# An antibody Fv against a bacterial DUF86 domain-containing protein

## The starting interface

The starting design was an antibody Fv modelled against a largely helical, acid-rich surface of a bacterial DUF86 domain-containing protein. All structures and binding effects described here were computed, and none was measured.

Target sequence: MSEKDKEYLLDILESIHKIKNYIKDIPDCDTFYSQEIIFDAVLMNFVVIGESVVKLSARITGKYKEIEWSKIKGLRNIIAHDYFGIDAEEIWQIIKNNLPIFENQIKPLLEK

Starting design: VH: QVQLQESGPGLVKPSETLSLTCTVSGFSLTIGHSHWVRQAPGKGLEWLGVINHRGLTAYNTPFTSRLTISVDTSKNQFSLKLSSVTAADTAVYYCARDWLNVIEHWGQGTLVTVSS VL: EIVLTQSPDFQSVTPKEKVTITCRASQSVNTGLHWYQQKPDQSPKLLIKHASKLESGIPSRFSGSGSGTDFTLTINSLEAEDAATYYCQQSSSSQKTFGQGTKLEIK

Backbone model:
Amino acid sequence: MSEKDKEYLLDILESIHKIKNYIKDIPDCDTFYSQEIIFDAVLMNFVVIGESVVKLSARITGKYKEIEWSKIKGLRNIIAHDYFGIDAEEIWQIIKNNLPIFENQIKPLLEK
Amino acid sequence: QVQLQESGPGLVKPSETLSLTCTVSGFSLTIGHSHWVRQAPGKGLEWLGVINHRGLTAYNTPFTSRLTISVDTSKNQFSLKLSSVTAADTAVYYCARDWLNVIEHWGQGTLVTVSS
Amino acid sequence: EIVLTQSPDFQSVTPKEKVTITCRASQSVNTGLHWYQQKPDQSPKLLIKHASKLESGIPSRFSGSGSGTDFTLTINSLEAEDAATYYCQQSSSSQKTFGQGTKLEIK
């Protein structure tokens, strides 16, 4: 694994941790959406995650095919280019259900 | 209680600019998004565009050259300008507000007639 | 552009009957499909959001179902006040679109 790939994986983890911290005291989607600064900060960190995934080498994305790389890239594309198509309820569900899984998939890649 | 009220001239001459303002009460423009939708007499609903409180817009593609939507958060207002109008632009114009990407609140609508 | 095609365009119905209106999307909108009722000379009113979630204050005789491309609005026991035009609308894209409408009249 290249040093650049390690840097991108670290950037992904940092953005995941930022998202978790931003929403730690938020109980539901209505509150999440109404907290404008937090909502926008979360969206930006998903863009950072998606950008880092785009920059990962095909060696990494090809080796770990169980990780849903294309869905992560797709979310970044919606946020960057189809802003009014963003479903805040879907973003909230990604944070609650998918983000912990993704974090646990990324962490082992850095242990080597 | 969320209320939306359209205001502006009800009669516009061909080739001129249609201009409408929506005044919102009971809800801050800083959350959710603001839409314009129109309905020609006897026809269906036609989405025109959307704006957020920072001024980012998306327009229905056929209208991109003629349509401008703007927002004034200090007055809790957003507005519509449609240039180079023809008789085909005669319609009831609705302003509407969304929450969580669902349009939930509609104004009463205002008829704008394009006629010489 | 995501085209929404409603069926039927028009239906004449008797009170107490079950009514079904369909909406077909030209591509998947997941559950980003909403239903509106518009009575003559009135603004549209939200009935169902996210395909199946009944809006607060809407009678329980209204229900919605579907995901992806095929959606249904159901009125289980039609009331006279349900005479209106019904529209589906998708929010999955920034380019919002409405179906062409379904007009219900009471016999």

Antibody residues carry the prefix HC (heavy chain) or LC (light chain) and are numbered sequentially along each chain. Residues without either prefix belong to the target.

The heavy chain gathered around target Phe84, with HC His33, HC Val50, HC Asn52, HC Leu56 and HC Ala58 all resting against it. HC His53 hydrogen-bonded to Glu36, and HC Arg54 formed salt bridges with Glu36 and Asp40. In CDR-H3, HC Trp99 and HC Leu100 lay against Tyr33. From the light chain, LC Ser94 hydrogen-bonded to Asp82 and the backbone of Phe84 and Gly85, while LC Lys96 also bonded to the Phe84 backbone.

Each variant was built on, and compared with, the best design up to that point, called the reference.

## The light chain and the stretch from Asp82 to Glu90

Predicted binding improved with LC Gly32Lys, in CDR-L1. The glycine had made no lasting contact with the target, whereas the lysine lay against Asp87 and formed salt bridges with Asp87 and Glu90. Hydrogen bonds from HC Trp99 to Asp30 and from HC Asn101 to the Ile86 backbone were lost, but placing a long, positively charged side chain beside these carboxylates apparently outweighed them. This variant became the reference.

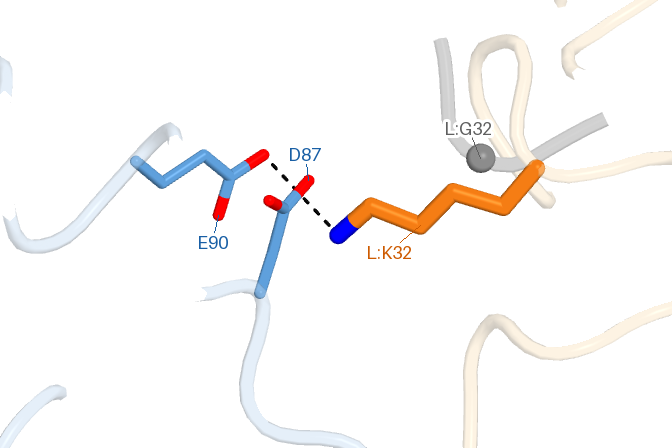
LC Gly32Lys beside Asp87 and Glu90, with the old side chain in gray, the new one in orange and target residues in blue. These views use one predicted model apiece and draw its polar contacts as dashes; the description keeps to bonds found in a majority of the models.

LC Lys32Ser scored below the reference. The short, neutral serine only grazed Asp87 and formed no salt bridge, which suggested that reach and positive charge mattered here more than polarity alone. The lysine was retained.

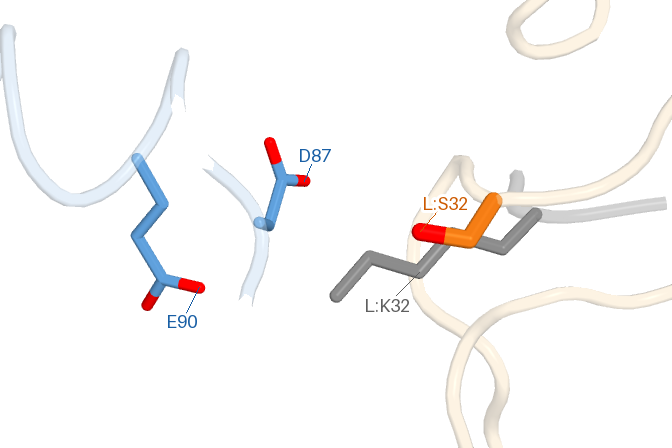
LC Lys32Ser with target Asp87 and Glu90.

In CDR-L3, LC Ser94Asp reduced predicted binding. The aspartate kept a hydrogen bond from its own backbone to Asp82 and rested against Asp82 and Phe84, but the serine's other hydrogen bonds, including those to the Phe84 and Gly85 backbone, disappeared. A carboxylate cannot donate hydrogen bonds as a hydroxyl does, and repulsion from nearby Asp82 probably added to the cost.

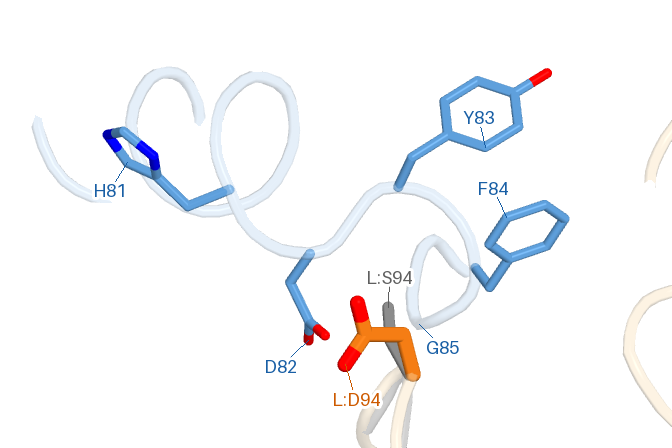
LC Ser94Asp beside the target segment from His81 to Gly85.

The LC Ser94Tyr variant scored far below the reference. Its pose could not be modelled reliably, so no contacts could be assigned to the tyrosine. One plausible reading was that a large ring did not fit where serine had closely approached the target backbone.

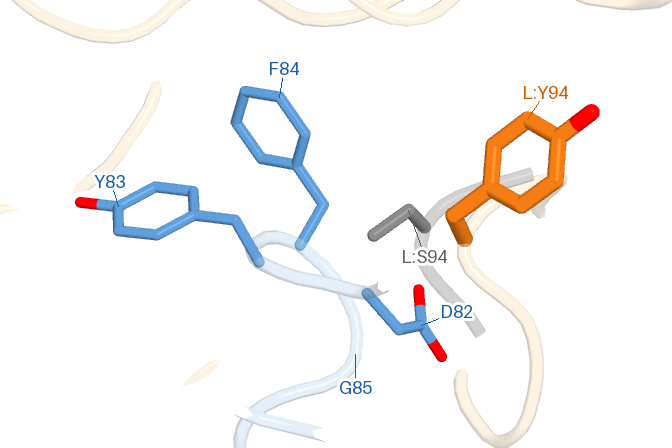
LC Ser94Tyr with target Asp82, Tyr83, Phe84 and Gly85.

## The Tyr33 patch and the edge of CDR-L3

HC Leu100Phe, in CDR-H3, left predicted binding essentially unchanged. Leucine had touched only Tyr33, while phenylalanine also reached Cys29, Asp30 and Ala88. Broader coverage brought no evident benefit, perhaps because a nonpolar ring offered little to the acidic part of this patch, and leucine stayed.

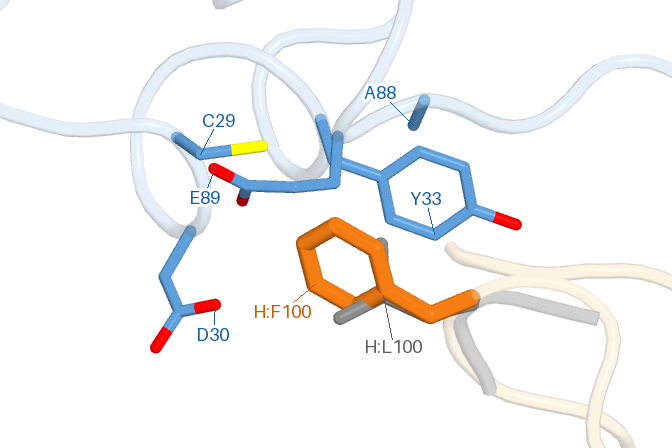
HC Leu100Phe among target Cys29, Asp30, Tyr33, Ala88 and Glu89.

LC Ser92Gln scored about level with the reference and was not carried forward. Both serine and the longer glutamine merely brushed Asp82 and Gly85, as might be expected of a position at the margin of the interface.

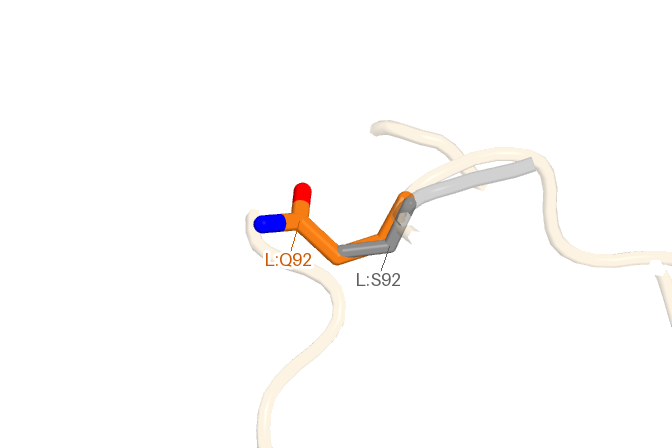
LC Ser92Gln, with no target residue near enough to be drawn.

The next variant combined HC Ile31Val, in CDR-H1, with LC Ser93Lys, in CDR-L3, and predicted binding improved. Valine sat against Tyr33 and Ser34 just as isoleucine had, and lysine, like serine, made only glancing contact with Asp82, Phe84 and Gly85. The contacts therefore did not explain the gain. Extra positive charge near an acidic surface may have helped, but neither mutation could be credited separately. Both entered the reference.

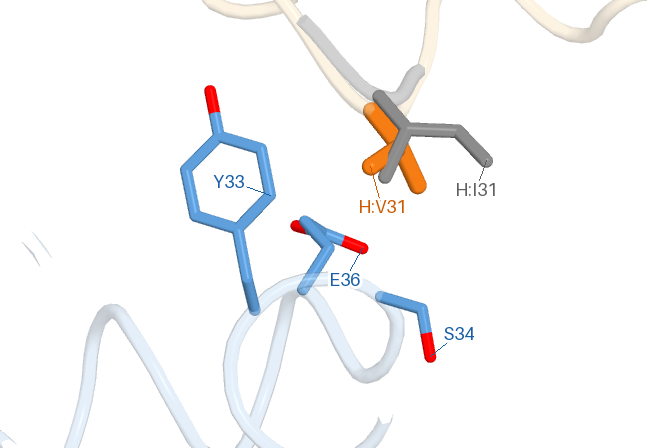
HC Ile31Val with target Tyr33, Ser34 and Glu36.

On this new background, HC Leu100Phe again made no appreciable difference to predicted binding. The ring extended leucine's contact with Tyr33 to Cys29, Asp30 and Ala88, and this time the residue's backbone also hydrogen-bonded to Tyr33. Additional contacts alone were thus a poor guide to the outcome, and the reference stood.

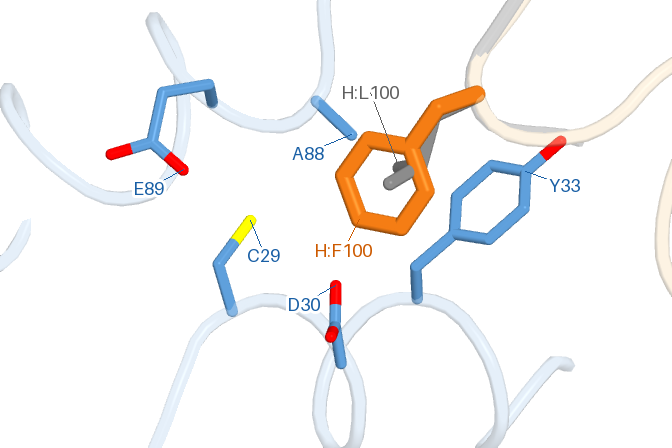
HC Leu100Phe on the updated background, with target Cys29, Asp30, Tyr33, Ala88 and Glu89.

Predicted binding was reduced by HC Gly32Trp, in CDR-H1. Glycine had lain just within reach of Tyr33, yet the much larger tryptophan found no stable contact with the target. Its bulk may have disturbed the loop, although the contacts did not establish a cause.

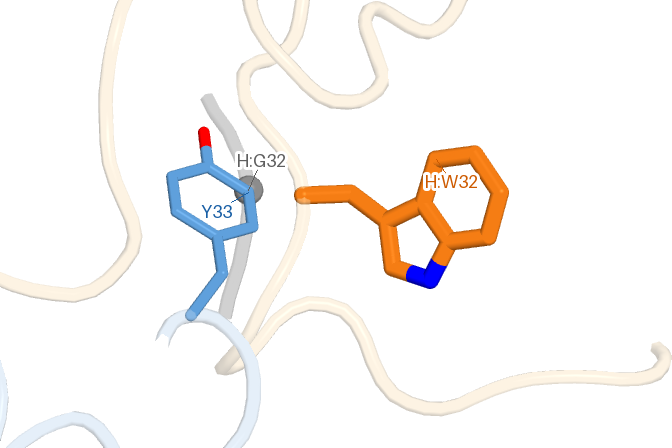
HC Gly32Trp near target Tyr33.

HC Leu100Lys scored above the reference and was carried forward. Lysine preserved the contact with Tyr33, lay against Glu89 and formed salt bridges with Asp30 and Glu89. Its methylene groups could plausibly stand in for leucine against the aromatic ring while its charged tip engaged the acids. Given the neutral results with phenylalanine, charge complementarity seemed more valuable here than added nonpolar surface.

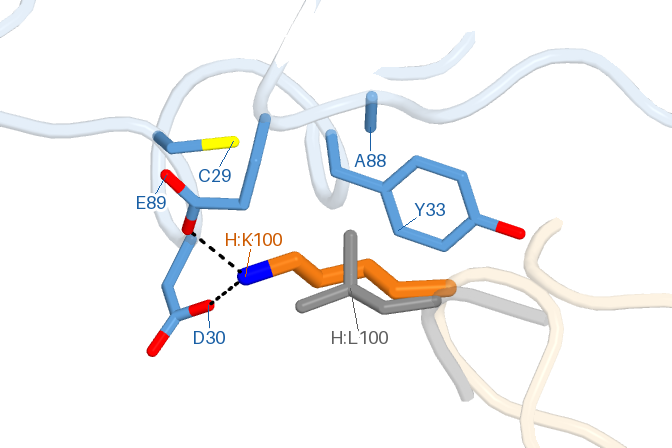
HC Leu100Lys among target Cys29, Asp30, Tyr33, Ala88 and Glu89.

## Polar contacts of CDR-L3, CDR-H2 and CDR-H3

With LC Ser94Asn, predicted binding was about the same. Asparagine kept the bond from its own backbone to Asp82 and replaced the rest of the serine's network with hydrogen bonds to the backbone of His81, Tyr83 and Phe84. Elsewhere, HC His33 gained contact with Tyr83 and LC Lys96 settled against Phe84, while HC Lys100 lost its packing against Glu89. A small, neutral hydrogen-bonding group appeared to be an even exchange, and serine remained.

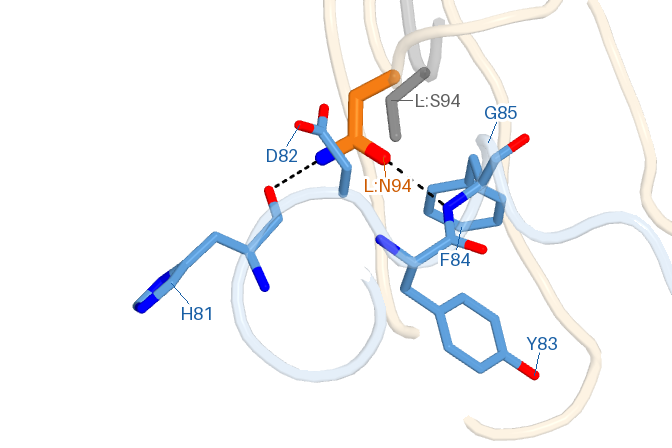
LC Ser94Asn alongside target His81, Asp82, Tyr83, Phe84 and Gly85.

Pairing HC His53Val with LC Ser94Lys reduced predicted binding. In CDR-H2, valine could not reproduce the histidine's hydrogen bond to Glu36 and scarcely reached that residue. The lysine retained only the bond from its backbone to Asp82 and formed no salt bridge, so a neighboring acid did not guarantee a partner for a positive charge. Either mutation, or both, could have caused the decline.

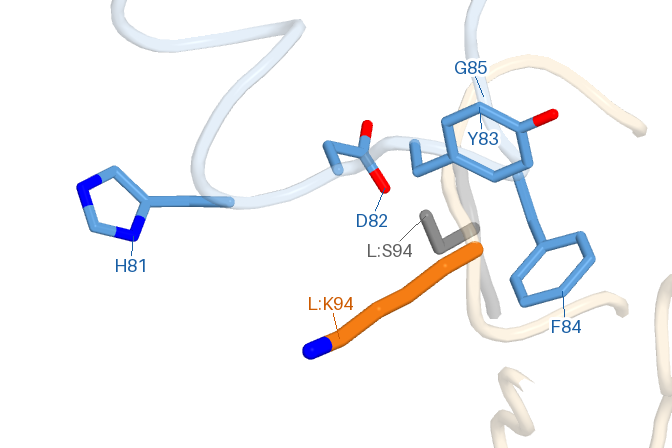
LC Ser94Lys beside the target segment from His81 to Gly85.

A variant carrying HC His53Tyr and HC Lys100Gly scored far below the reference. Tyrosine leaned on Glu36 without the former hydrogen bond, while glycine gave up the salt bridges to Asp30 and Glu89 and most of the contact with Tyr33. HC Val31 also lost its packing against Tyr33, although HC Asp98 gained a hydrogen bond to it. Removal of the lysine probably contributed, given its earlier benefit, but its share could not be separated from that of the other mutation.

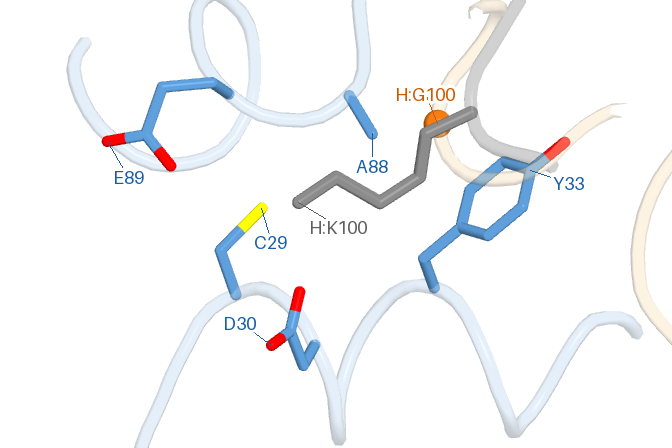
HC Lys100Gly with target Cys29, Asp30, Tyr33, Ala88 and Glu89.

LC Ser92Asp left predicted binding unchanged and was not kept. Like serine and glutamine before it, aspartate only skimmed Asp82 and Gly85. The same side chain had been unfavorable at LC position 94, presumably because that position engaged the target much more closely.

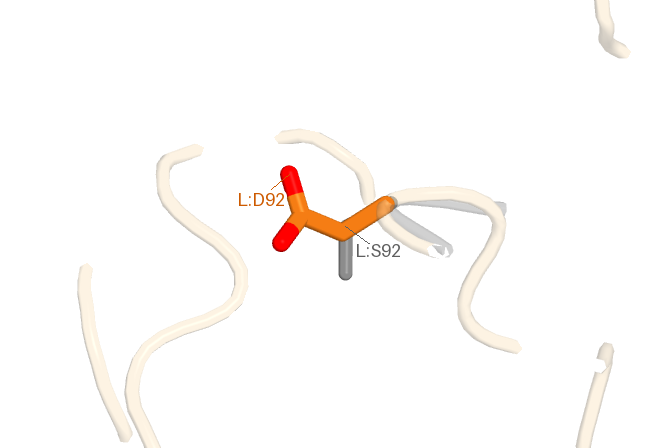
LC Ser92Asp, with no target residue close enough to appear.

## The heavy chain around Phe84 and Tyr33

HC His33Ile, in CDR-H1, scored on a par with the reference, which stayed in place. Isoleucine took over the histidine's contact with Phe84. Around it, HC His53 switched its hydrogen bond from Glu36 to Asp40, and new ones joined HC Asn52 to Tyr83 and HC Trp99 to Asp30. Packing was lost between HC Val31 and Tyr33 and between HC Lys100 and Glu89, so gains and losses may have balanced.

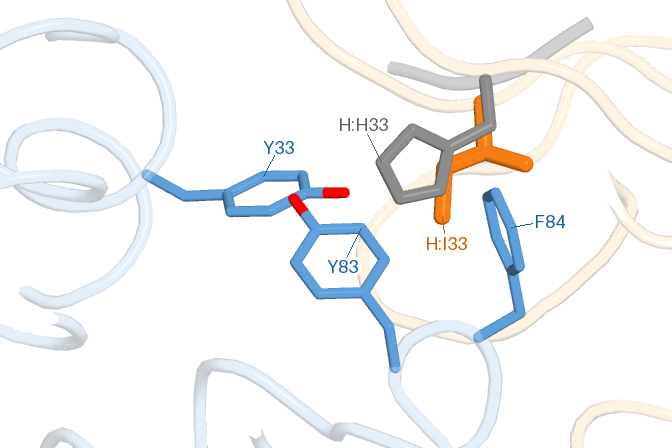
HC His33Ile with target Tyr33, Tyr83 and Phe84.

Together, HC Asn52Val and HC Trp99Ala greatly reduced predicted binding. Valine still met Phe84 but no longer Tyr83, and alanine kept none of the tryptophan's contact with Tyr33 and Ser34. HC Arg54 gained a hydrogen bond to Tyr83, while HC Lys100 ceased to pack against Glu89. Loss of the broad indole surface was a likely contributor, although neither mutation was examined alone.

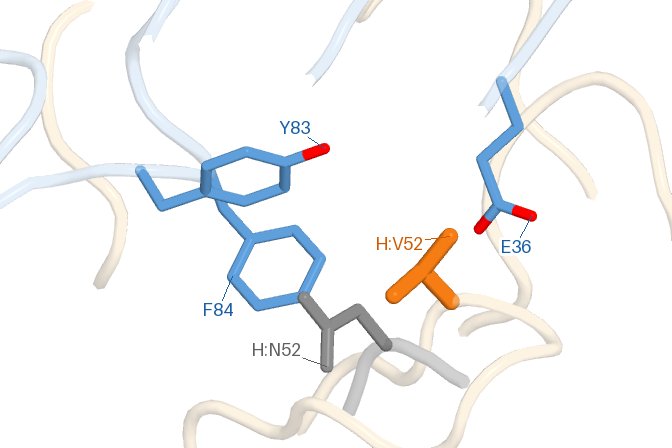
HC Asn52Val with target Glu36, Tyr83 and Phe84.

Predicted binding held steady with HC Leu56Val, in CDR-H2. The shorter side chain lost Tyr83 but still rested on Phe84, suggesting that the Tyr83 contact was dispensable at this position. The reference kept its leucine.

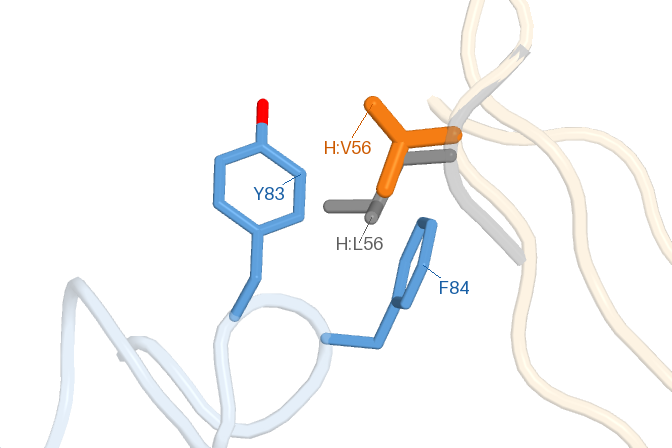
HC Leu56Val beside target Tyr83 and Phe84.

The combination of HC Val31Ile and HC Lys100Arg scored about the same as the reference and did not replace it. Isoleucine met Tyr33 and Ser34 as valine had. Arginine preserved the salt bridges to Asp30 and Glu89 and the contact with Tyr33, while exchanging packing against Glu89 for Cys29, and HC Asn101 regained its hydrogen bond to the Ile86 backbone. Both conservative changes seemed tolerated, though opposing effects could not be excluded.

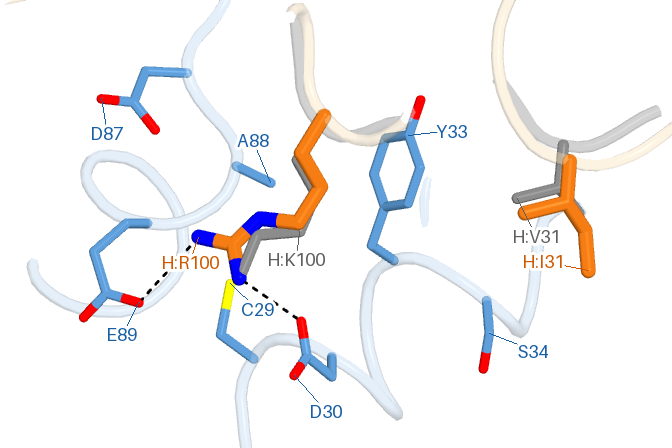
HC Lys100Arg and HC Val31Ile with target Cys29, Asp30, Tyr33, Ser34, Asp87, Ala88 and Glu89.

## The interface as a whole

The best design differed from the start by LC Gly32Lys, HC Ile31Val, LC Ser93Lys and HC Leu100Lys. Its predicted binding was far better than that of the starting design, and its interface was modelled with confidence.

Final design: VH: QVQLQESGPGLVKPSETLSLTCTVSGFSLTVGHSHWVRQAPGKGLEWLGVINHRGLTAYNTPFTSRLTISVDTSKNQFSLKLSSVTAADTAVYYCARDWKNVIEHWGQGTLVTVSS VL: EIVLTQSPDFQSVTPKEKVTITCRASQSVNTKLHWYQQKPDQSPKLLIKHASKLESGIPSRFSGSGSGTDFTLTINSLEAEDAATYYCQQSSKSQKTFGQGTKLEIK

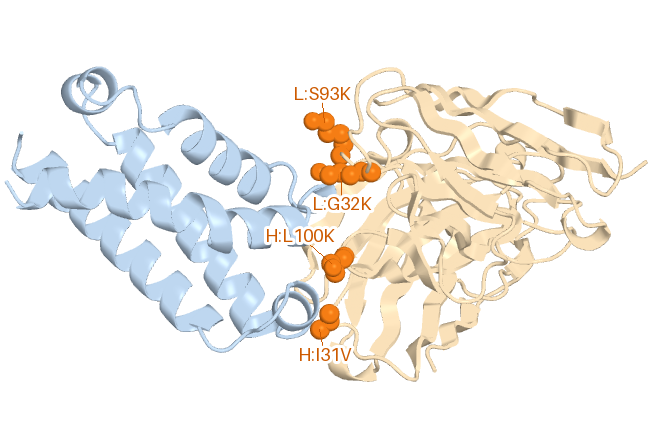
The whole final complex, with the target in pale blue, the binder in pale orange and the side chains that differ from the start as orange spheres.

Against this target, the predictions favored long, positively charged side chains where they could reach clustered acids: lysine at LC position 32 for Asp87 and Glu90, and lysine, or possibly arginine, at HC position 100 for Asp30 and Glu89. At LC position 94 they favored a small, neutral side chain able to hydrogen-bond to the target backbone around Phe84, with serine and asparagine scoring alike.

These polar contacts accompanied packing around Phe84 and Tyr33. HC positions 33 and 56 accepted aliphatic replacements that preserved contact with Phe84, while the peripheral LC position 92 was indifferent to the changes tried. The predictions also supported keeping HC Trp99, HC Asn52 and HC His53, as well as HC Val31 together with LC Lys93, although that evidence came only from paired mutations.

The computed results argued against serine or glycine at LC position 32, aspartate or tyrosine at LC position 94, and tryptophan in place of HC Gly32. Less directly, they disfavored lysine at LC position 94 and glycine at HC position 100. The clearest predicted gains from single mutations came where a new positive charge formed salt bridges with the target's acids.